Researcher: The target is a helix-turn-helix transcriptional regulator from Bacillales, possibly just one domain of it: MNEMSEKIRIALIKKGMTLTQLAEKMGVSQPNLSKKLKRNNFNEEELRRIAKLLDMKYEAYFVMGDGTKI

The starting binder is a nanobody, numbered sequentially along its chain: QVQLVESGGGLVQAGDSLRLSCAASGRTFSSYYMGWFRQALGKEREFVAVISRRGSFTYYTDSVKGRFTISRDNAKNTVYLQMNSLKPEDTAVYYCARFNEDDFDGIFQTRGYDYWGQGTQVTVSS

The predicted pose of the binder on its target:
Amino acid sequence: MNEMSEKIRIALIKKGMTLTQLAEKMGVSQPNLSKKLKRNNFNEEELRRIAKLLDMKYEAYFVMGDGTKI
Amino acid sequence: QVQLVESGGGLVQAGDSLRLSCAASGRTFSSYYMGWFRQALGKEREFVAVISRRGSFTYYTDSVKGRFTISRDNAKNTVYLQMNSLKPEDTAVYYCARFNEDDFDGIFQTRGYDYWGQGTQVTVSS
Repeated sequence: MNEMSEKIRIALIKKGMTLTQLAEKMGVSQPNLSKKLKRNNFNEEELRRIAKLLDMKYEAYFVMGDGTKI
Repeated sequence: QVQLVESGGGLVQAGDSLRLSCAASGRTFSSYYMGWFRQALGKEREFVAVISRRGSFTYYTDSVKGRFTISRDNAKNTVYLQMNSLKPEDTAVYYCARFNEDDFDGIFQTRGYDYWGQGTQVTVSS
């Protein structure tokens, strides 16, 4: 299961942006980005950058047993 | 190798429903997006719908939104296309295809798919 790469795929489709366009904006080759997508090989810095380029927000938190987010 | 076999096509009247099935052979069916395309006589094969590996995300060409539903049963290695409110313009040979994730930009185009079924004819009379 690859939740983050799947979210990126869905976001690209919904935003009407191709993987080639995202790669150009990130300054990487499309084949390299395609491999990262296939392998879910993104760190948090990359995810924040992708979200910004897609005009989206990236949020991450831990949720405690009582529902509190950190 | 992967083999895809469509079934369920036929002759129906406008307003009727049909359910197409696509049986996939081979390993790792659940690791791939699957799509449906169609080709009307004298026209190019065109994208209809695509479904993600687990079925949690689907996307449709505009002309079928709200009428067609793509689904999958990974335990049975099968993809379905439920076609409701059929119209004469839906008449075509329908093809099941397996997406090549290495060509994500081809997801709505035939070039993005590396295995195809033989097709099943759907004919909708008025």

How does it sit?

Modeller: All structures and effects on binding here are computed, not measured, and reflect how a structure predictor judges the interface. The nanobody lies against the target helix carrying E6, R9, I10 and I13. Y33 in CDR1 hydrogen-bonds to E6, while F57 and Y59 in CDR2 and F108 in CDR3 cover I13. Also in CDR3, F104 nestles among target R9, L12, I13 and L19, D105 hydrogen-bonds to L19 and T20, and D102 pairs with K38. This is our first template, the design each mutant is built from and compared with.

Researcher: What do R54T and E101D do?

Modeller: Computed binding holds steady. In CDR2, threonine gives up most of arginine's contact with target M1. In CDR3, E101 only grazes target R9, and aspartate makes no lasting contact. Neither contact seems worth much here, and the template stays.

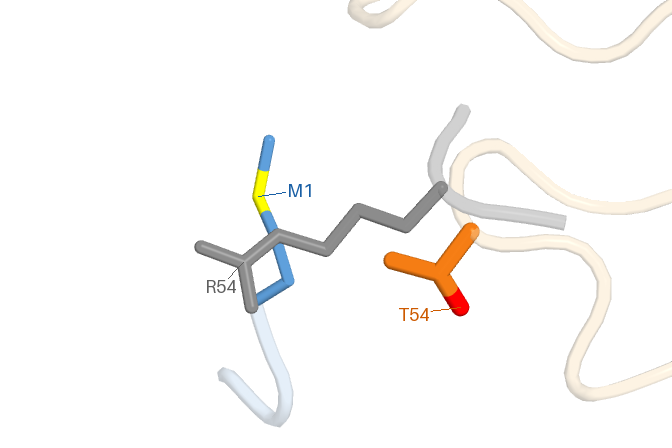
R54T beside target M1, with the old side chain gray, the new one orange and target residues blue. In every panel, a dashed line is a polar contact in that particular model; some don't hold up in repeat predictions, and the text doesn't count them.

Researcher: And F104V with D105Q?

Modeller: A large predicted loss, with no reliable pose to inspect. Valine is much smaller than the ring lying against target L12, I13 and L19, and glutamine is longer than aspartate and uncharged. Either substitution could be responsible.

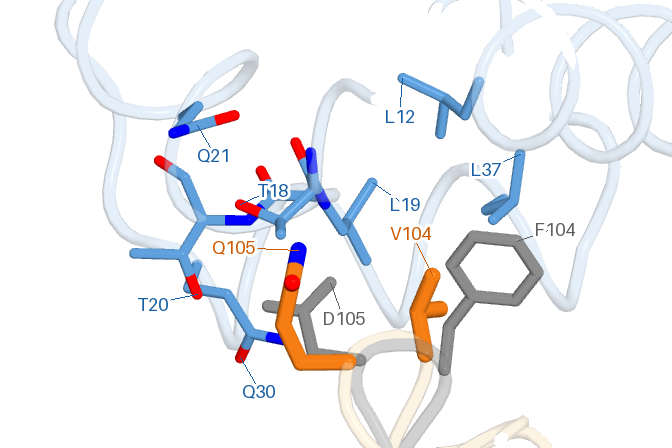
F104V and D105Q, laid onto the template's pose, near target L12, T18, L19 and T20.

Researcher: What about R53G and R111E?

Modeller: Computed binding goes down. Glycine removes a CDR2 positive charge near target R9, which might seem helpful, but makes no contact itself. Binder position 111 in CDR3 has no steady contact either way, so the contacts don't explain the drop.

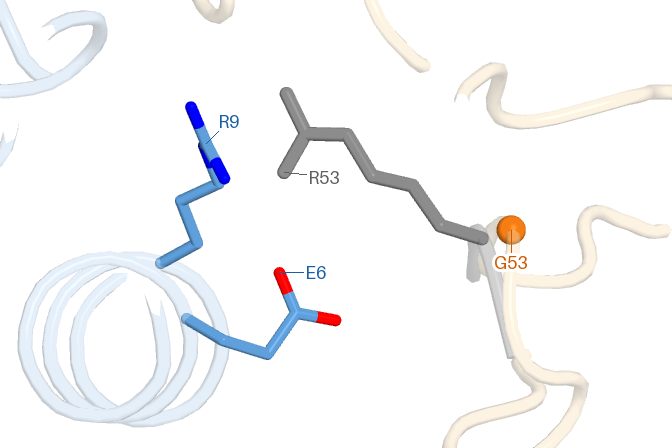
R53G near target E6 and R9.

Researcher: Y59I together with F104E?

Modeller: They are predicted to diminish binding sharply, and the pose becomes uncertain. The binder loses aromatic rings that cover target I13. Putting a carboxylate into the mostly nonpolar site at binder position 104 is a plausible cost, though not an isolated one.

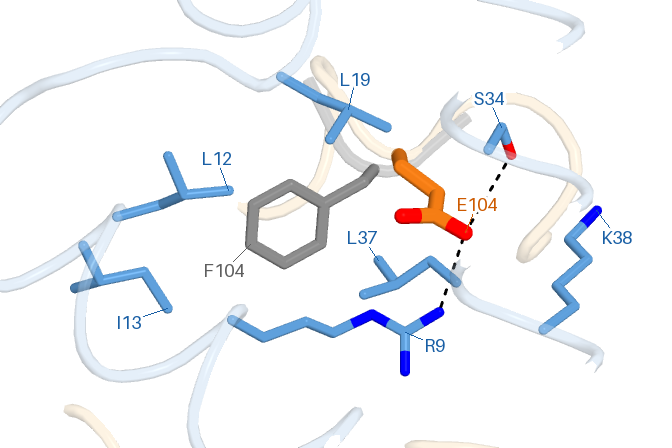
F104E among target R9, L12, I13 and L19.

Researcher: How about Y33V and R54H?

Modeller: Computed binding falls steeply, leaving no trustworthy pose. Valine cannot make tyrosine's hydrogen bond to target E6. Since the binder tolerated threonine at 54, I suspect Y33V more, but histidine may contribute.

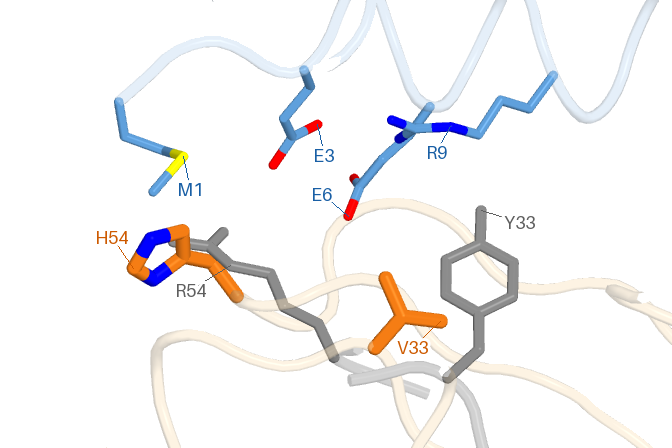
Y33V and R54H near target M1, E3, E6 and R9.

Researcher: What happens with R54S and G55L?

Modeller: A predicted gain. Serine trades arginine's contact with target M1 for a light touch on N2, E6 and I10. Where glycine offered nothing, leucine rests against target N2 and I10, and binder I107 now reaches target I13. The added nonpolar contact probably helps. Both substitutions enter the template.

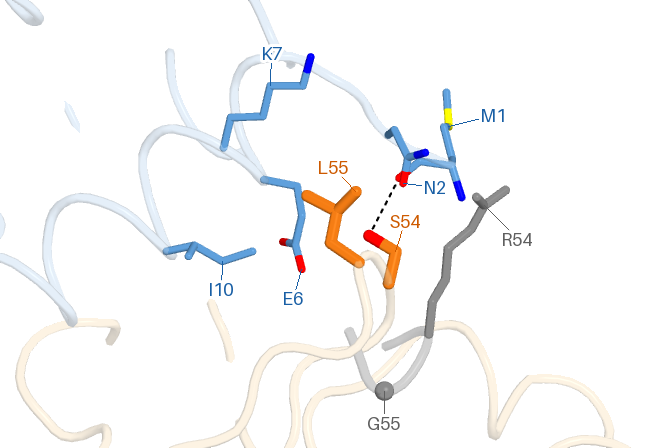
R54S and G55L near target M1, N2, E6 and I10, with the old binder laid onto the new pose.

Researcher: On that template, Y33W and T110P?

Modeller: The pair is predicted to boost binding. Tryptophan keeps the hydrogen bond to target E6, and its larger ring extends from E6 and R9 onto I10 and I13. The binder's R53 backbone and S54 also gain hydrogen bonds to E6, although I107 eases off I13. Position 110 in CDR3 makes no steady contact before or after, so tryptophan is the likelier cause, unless proline helps shape the loop. Both are carried forward.

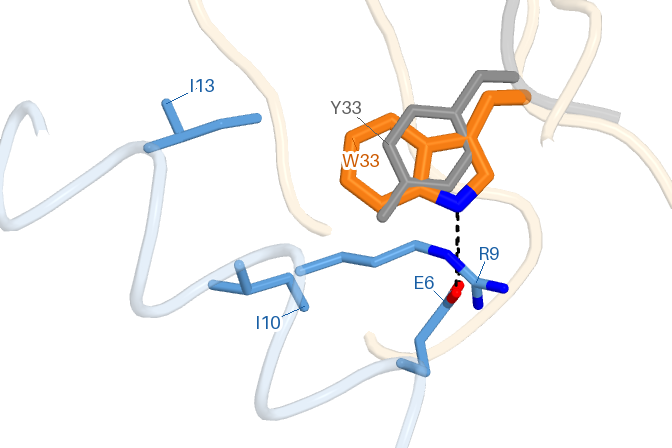
Y33W against target E6, R9, I10 and I13.

Researcher: Then R53P and I107L?

Modeller: Computed binding drops. In this template, R53 forms salt bridges with target E3 and E6. Proline merely leans on E6, having neither the charge nor a backbone NH. Binder W33 loses E6, while S52 and the L55 backbone pick it up. L107 sits more firmly on target I13, but the template stands.

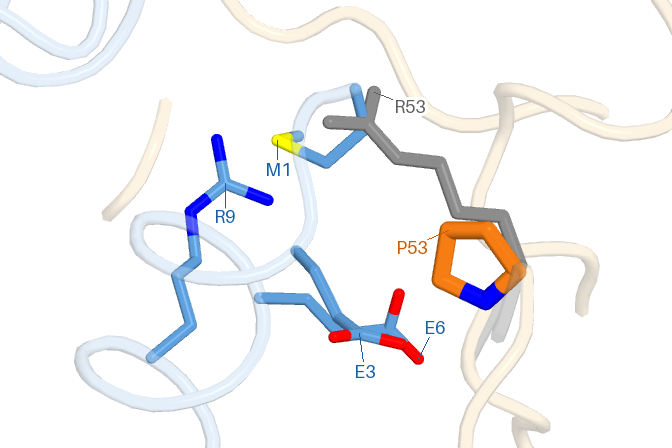
R53P near target M1, E3, E6 and R9.

Researcher: And R53P with E101D?

Modeller: Predicted binding is essentially unchanged. Proline again gives up the salt bridges, and binder S52 takes over from W33 at target E6. D101 keeps the salt bridge E101 now makes with target R9 and adds a backbone hydrogen bond. So arginine at 53 is replaceable: D101 may compensate here, or L107 may have been the earlier liability. Neither substitution is adopted.

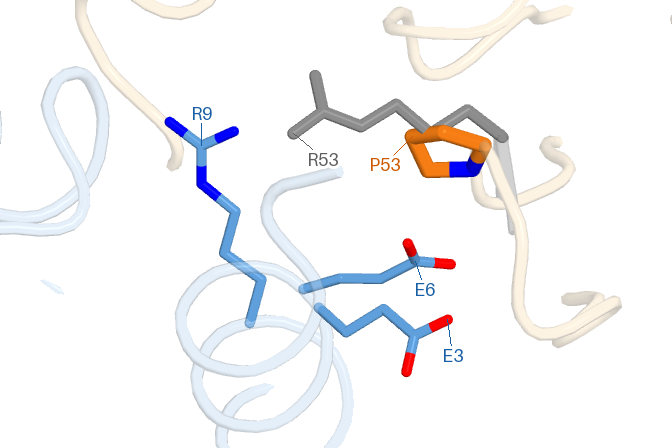
R53P beside target E3, E6 and R9.

Researcher: What do L55V and D105E give?

Modeller: A large predicted loss. Valine no longer reaches leucine's partners, target N2, E6, K7 and I10, and binder R53 and S54 lose their hydrogen bonds to E6. Glutamate keeps the charge and some hydrogen bonding, but loses target T18 and the T20 backbone. Side-chain length may matter at both sites.

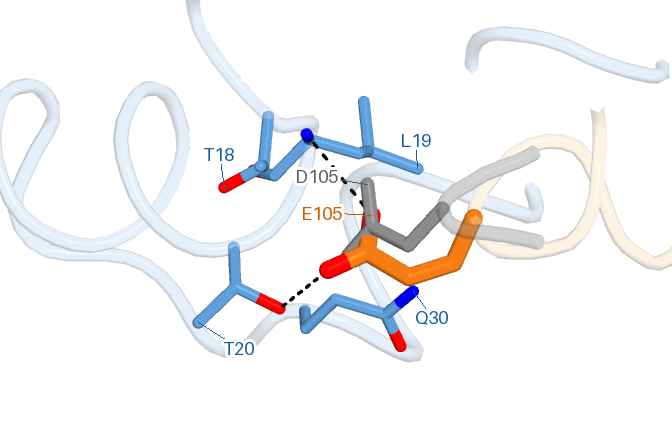
D105E near target T18, L19, T20 and Q30.

Researcher: D105R plus F108L?

Modeller: Computed binding goes far down. Neither new side chain holds a contact, and binder F104 slips off target I13. Target L19 and T20 begin a helix, where exposed backbone NH groups typically welcome a carboxylate, so arginine is probably a poor match.

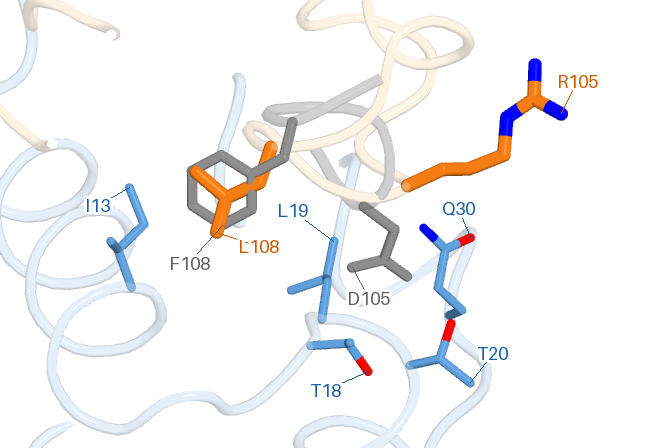
D105R and F108L near target I13, T18, L19 and T20.

Researcher: How does Y59W with D105V fare?

Modeller: It is predicted to diminish binding greatly. Tryptophan adds target K14 to the contact with I13, but valine cannot accept aspartate's hydrogen bonds and disengages. Binder F104 also loses target L12 and L19, suggesting that D105 helps seat its neighbour.

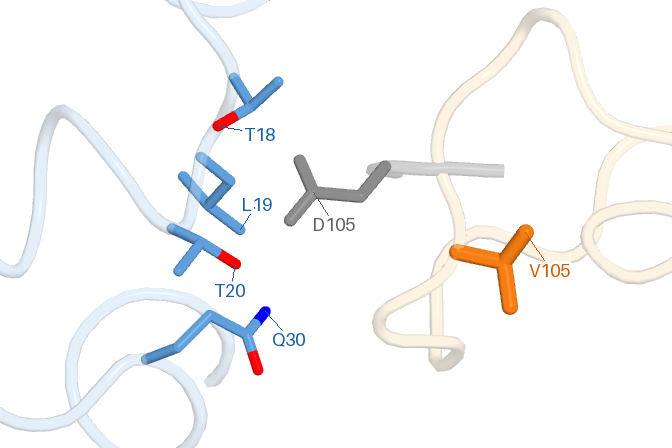
D105V near target T18, L19 and T20.

Researcher: And Y59M with D105N?

Modeller: The predicted loss is large. Methionine still covers target I13, but asparagine, despite its similar shape, only rests on T18 without hydrogen bonding. Binder F104 again leaves target L12 and L19, and W33 leaves R9.

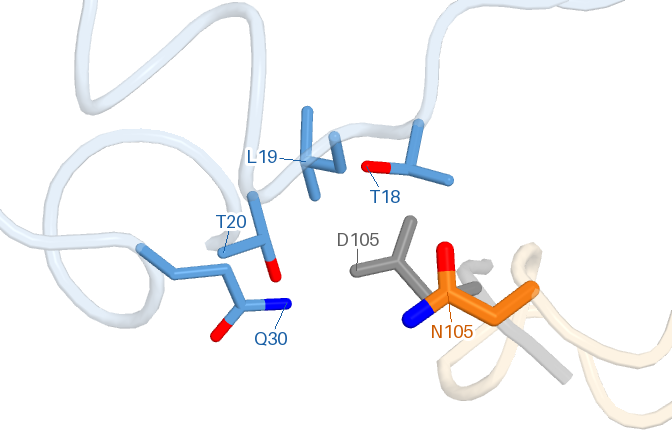
D105N beside target T18, L19 and T20.

Researcher: What about F57K and F104E?

Modeller: Computed binding drops heavily. Lysine keeps target I10 but loses I13 and K14. Glutamate makes a salt bridge with target R9 and a hydrogen bond to S34, yet abandons L12 and I13, while binder W33 loses E6. The new polar contacts apparently cannot replace the aromatic packing.

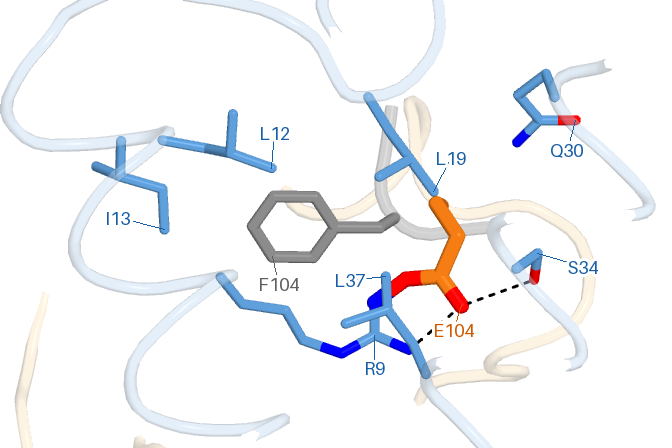
F104E among target R9, L12, I13, L19 and S34.

Researcher: S54A and D105L?

Modeller: They bring a steep predicted loss. Alanine keeps the backbone hydrogen bond to target E6 but lacks serine's hydroxyl. Leucine, about aspartate's shape but nonpolar, only brushes target T18, L19 and T20. Lost hydrogen bonds are the likely cost.

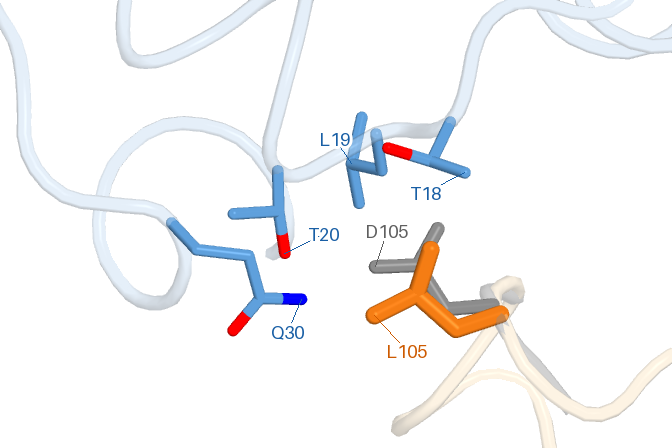
D105L near target T18, L19 and T20.

Researcher: What follows from S52P and D105G?

Modeller: Computed binding goes down sharply, and the pose shifts. Proline in CDR2 presses on target E6 and I10, where serine only grazed E6, while glycine loses all of aspartate's contacts. The binder picks up target M1, but its E101 and F104 let go of R9. Either substitution could drive the movement.

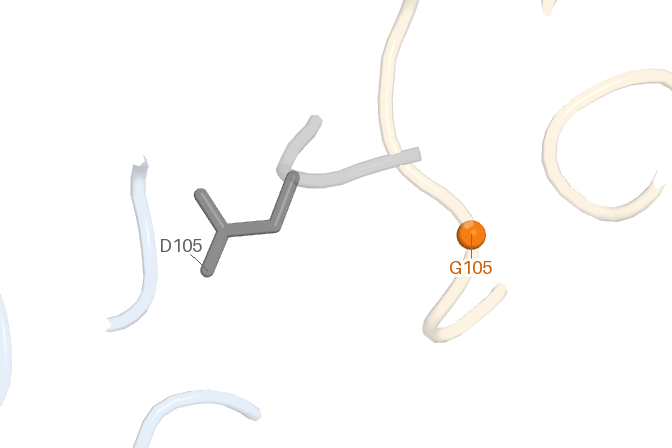
D105G, with the old binder laid onto the new pose and no target residue close enough to draw.

Researcher: R53Y with D105N?

Modeller: A large predicted loss. Tyrosine lies against target M1 and E6 and keeps the backbone hydrogen bond, but forfeits the salt bridges. This time asparagine retains the hydrogen bonds to target L19 and T20, though not the packing. Since R53 can be replaced without a net cost, the missing charge at binder position 105 may matter in itself, but tyrosine could share the blame.

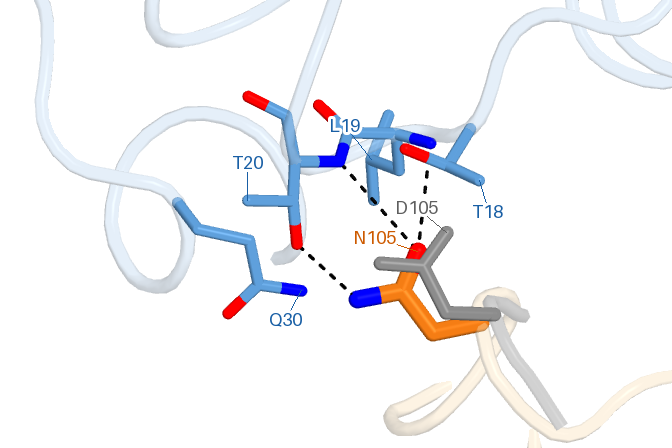
D105N alongside target T18, L19 and T20.

Researcher: And S54A with F104N?

Modeller: These are predicted to diminish binding. Alanine again drops the side-chain hydrogen bond to target E6. Asparagine hydrogen-bonds to target R9 and S34 and still touches L19, but leaves L12 and I13. The milder fall than with S54A and D105L suggests that D105L carried much of that earlier loss.

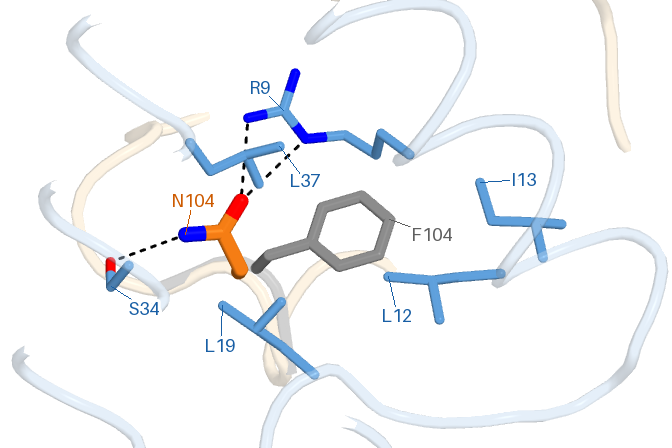
F104N among target R9, L12, I13, L19 and S34.

Researcher: What about W33Y and L55N?

Modeller: Computed binding goes down. Tyrosine holds target E6 but gives up R9, I10 and I13. Asparagine makes none of leucine's contacts, and binder R53 and S54 lose their hydrogen bonds to E6. That fits the idea that bulky nonpolar side chains settle CDR1 and CDR2 onto this helix.

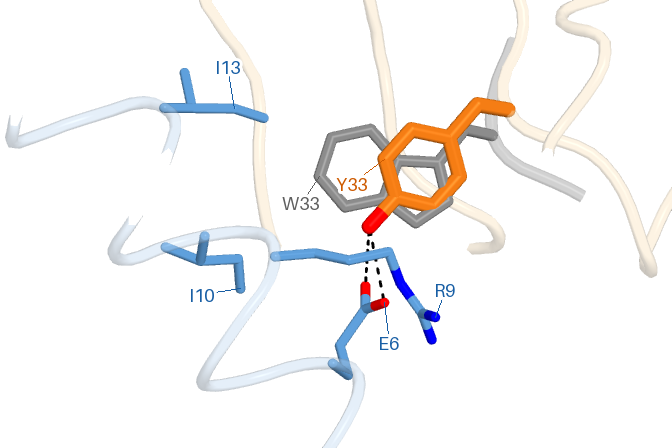
W33Y near target E6, R9, I10 and I13.

Researcher: Which design comes out best overall?

Modeller: The template carrying Y33W, R54S, G55L and T110P, with a confidently modelled interface and a large predicted gain over the start: QVQLVESGGGLVQAGDSLRLSCAASGRTFSSYWMGWFRQALGKEREFVAVISRSLSFTYYTDSVKGRFTISRDNAKNTVYLQMNSLKPEDTAVYYCARFNEDDFDGIFQPRGYDYWGQGTQVTVSS

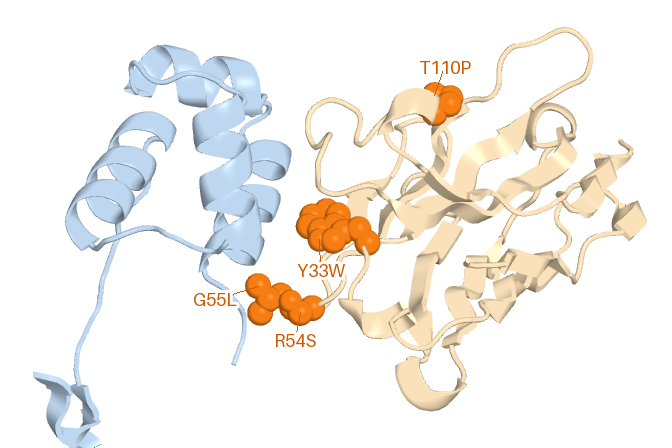
The final complex, target pale blue and binder pale orange, with side chains that differ from the start as orange spheres.

Researcher: So what does this target want from a binder?

Modeller: The substitutions came in pairs, so individual roles are inferred. The predictions favor broad nonpolar cover over target I10, L12, I13 and L19: tryptophan at binder position 33, leucine at 55, and the aromatic rings of F57, Y59, F104 and F108. Around that, binder W33, R53 and S54 hydrogen-bond to target E6, and E101 and D102 pair with target R9 and K38.

The most consistent predicted preference is aspartate at binder position 105, a short, negative side chain meeting the helix start at target L19 and T20. Every mutant replacing it suffers a large predicted loss, even with glutamate or asparagine. Binder positions 53, 54 and 101 allow some variation. The predictions argue against replacing D105, shrinking the side chains at 33 and 55, or trading the F104 ring for something small or polar, even when that creates new hydrogen bonds.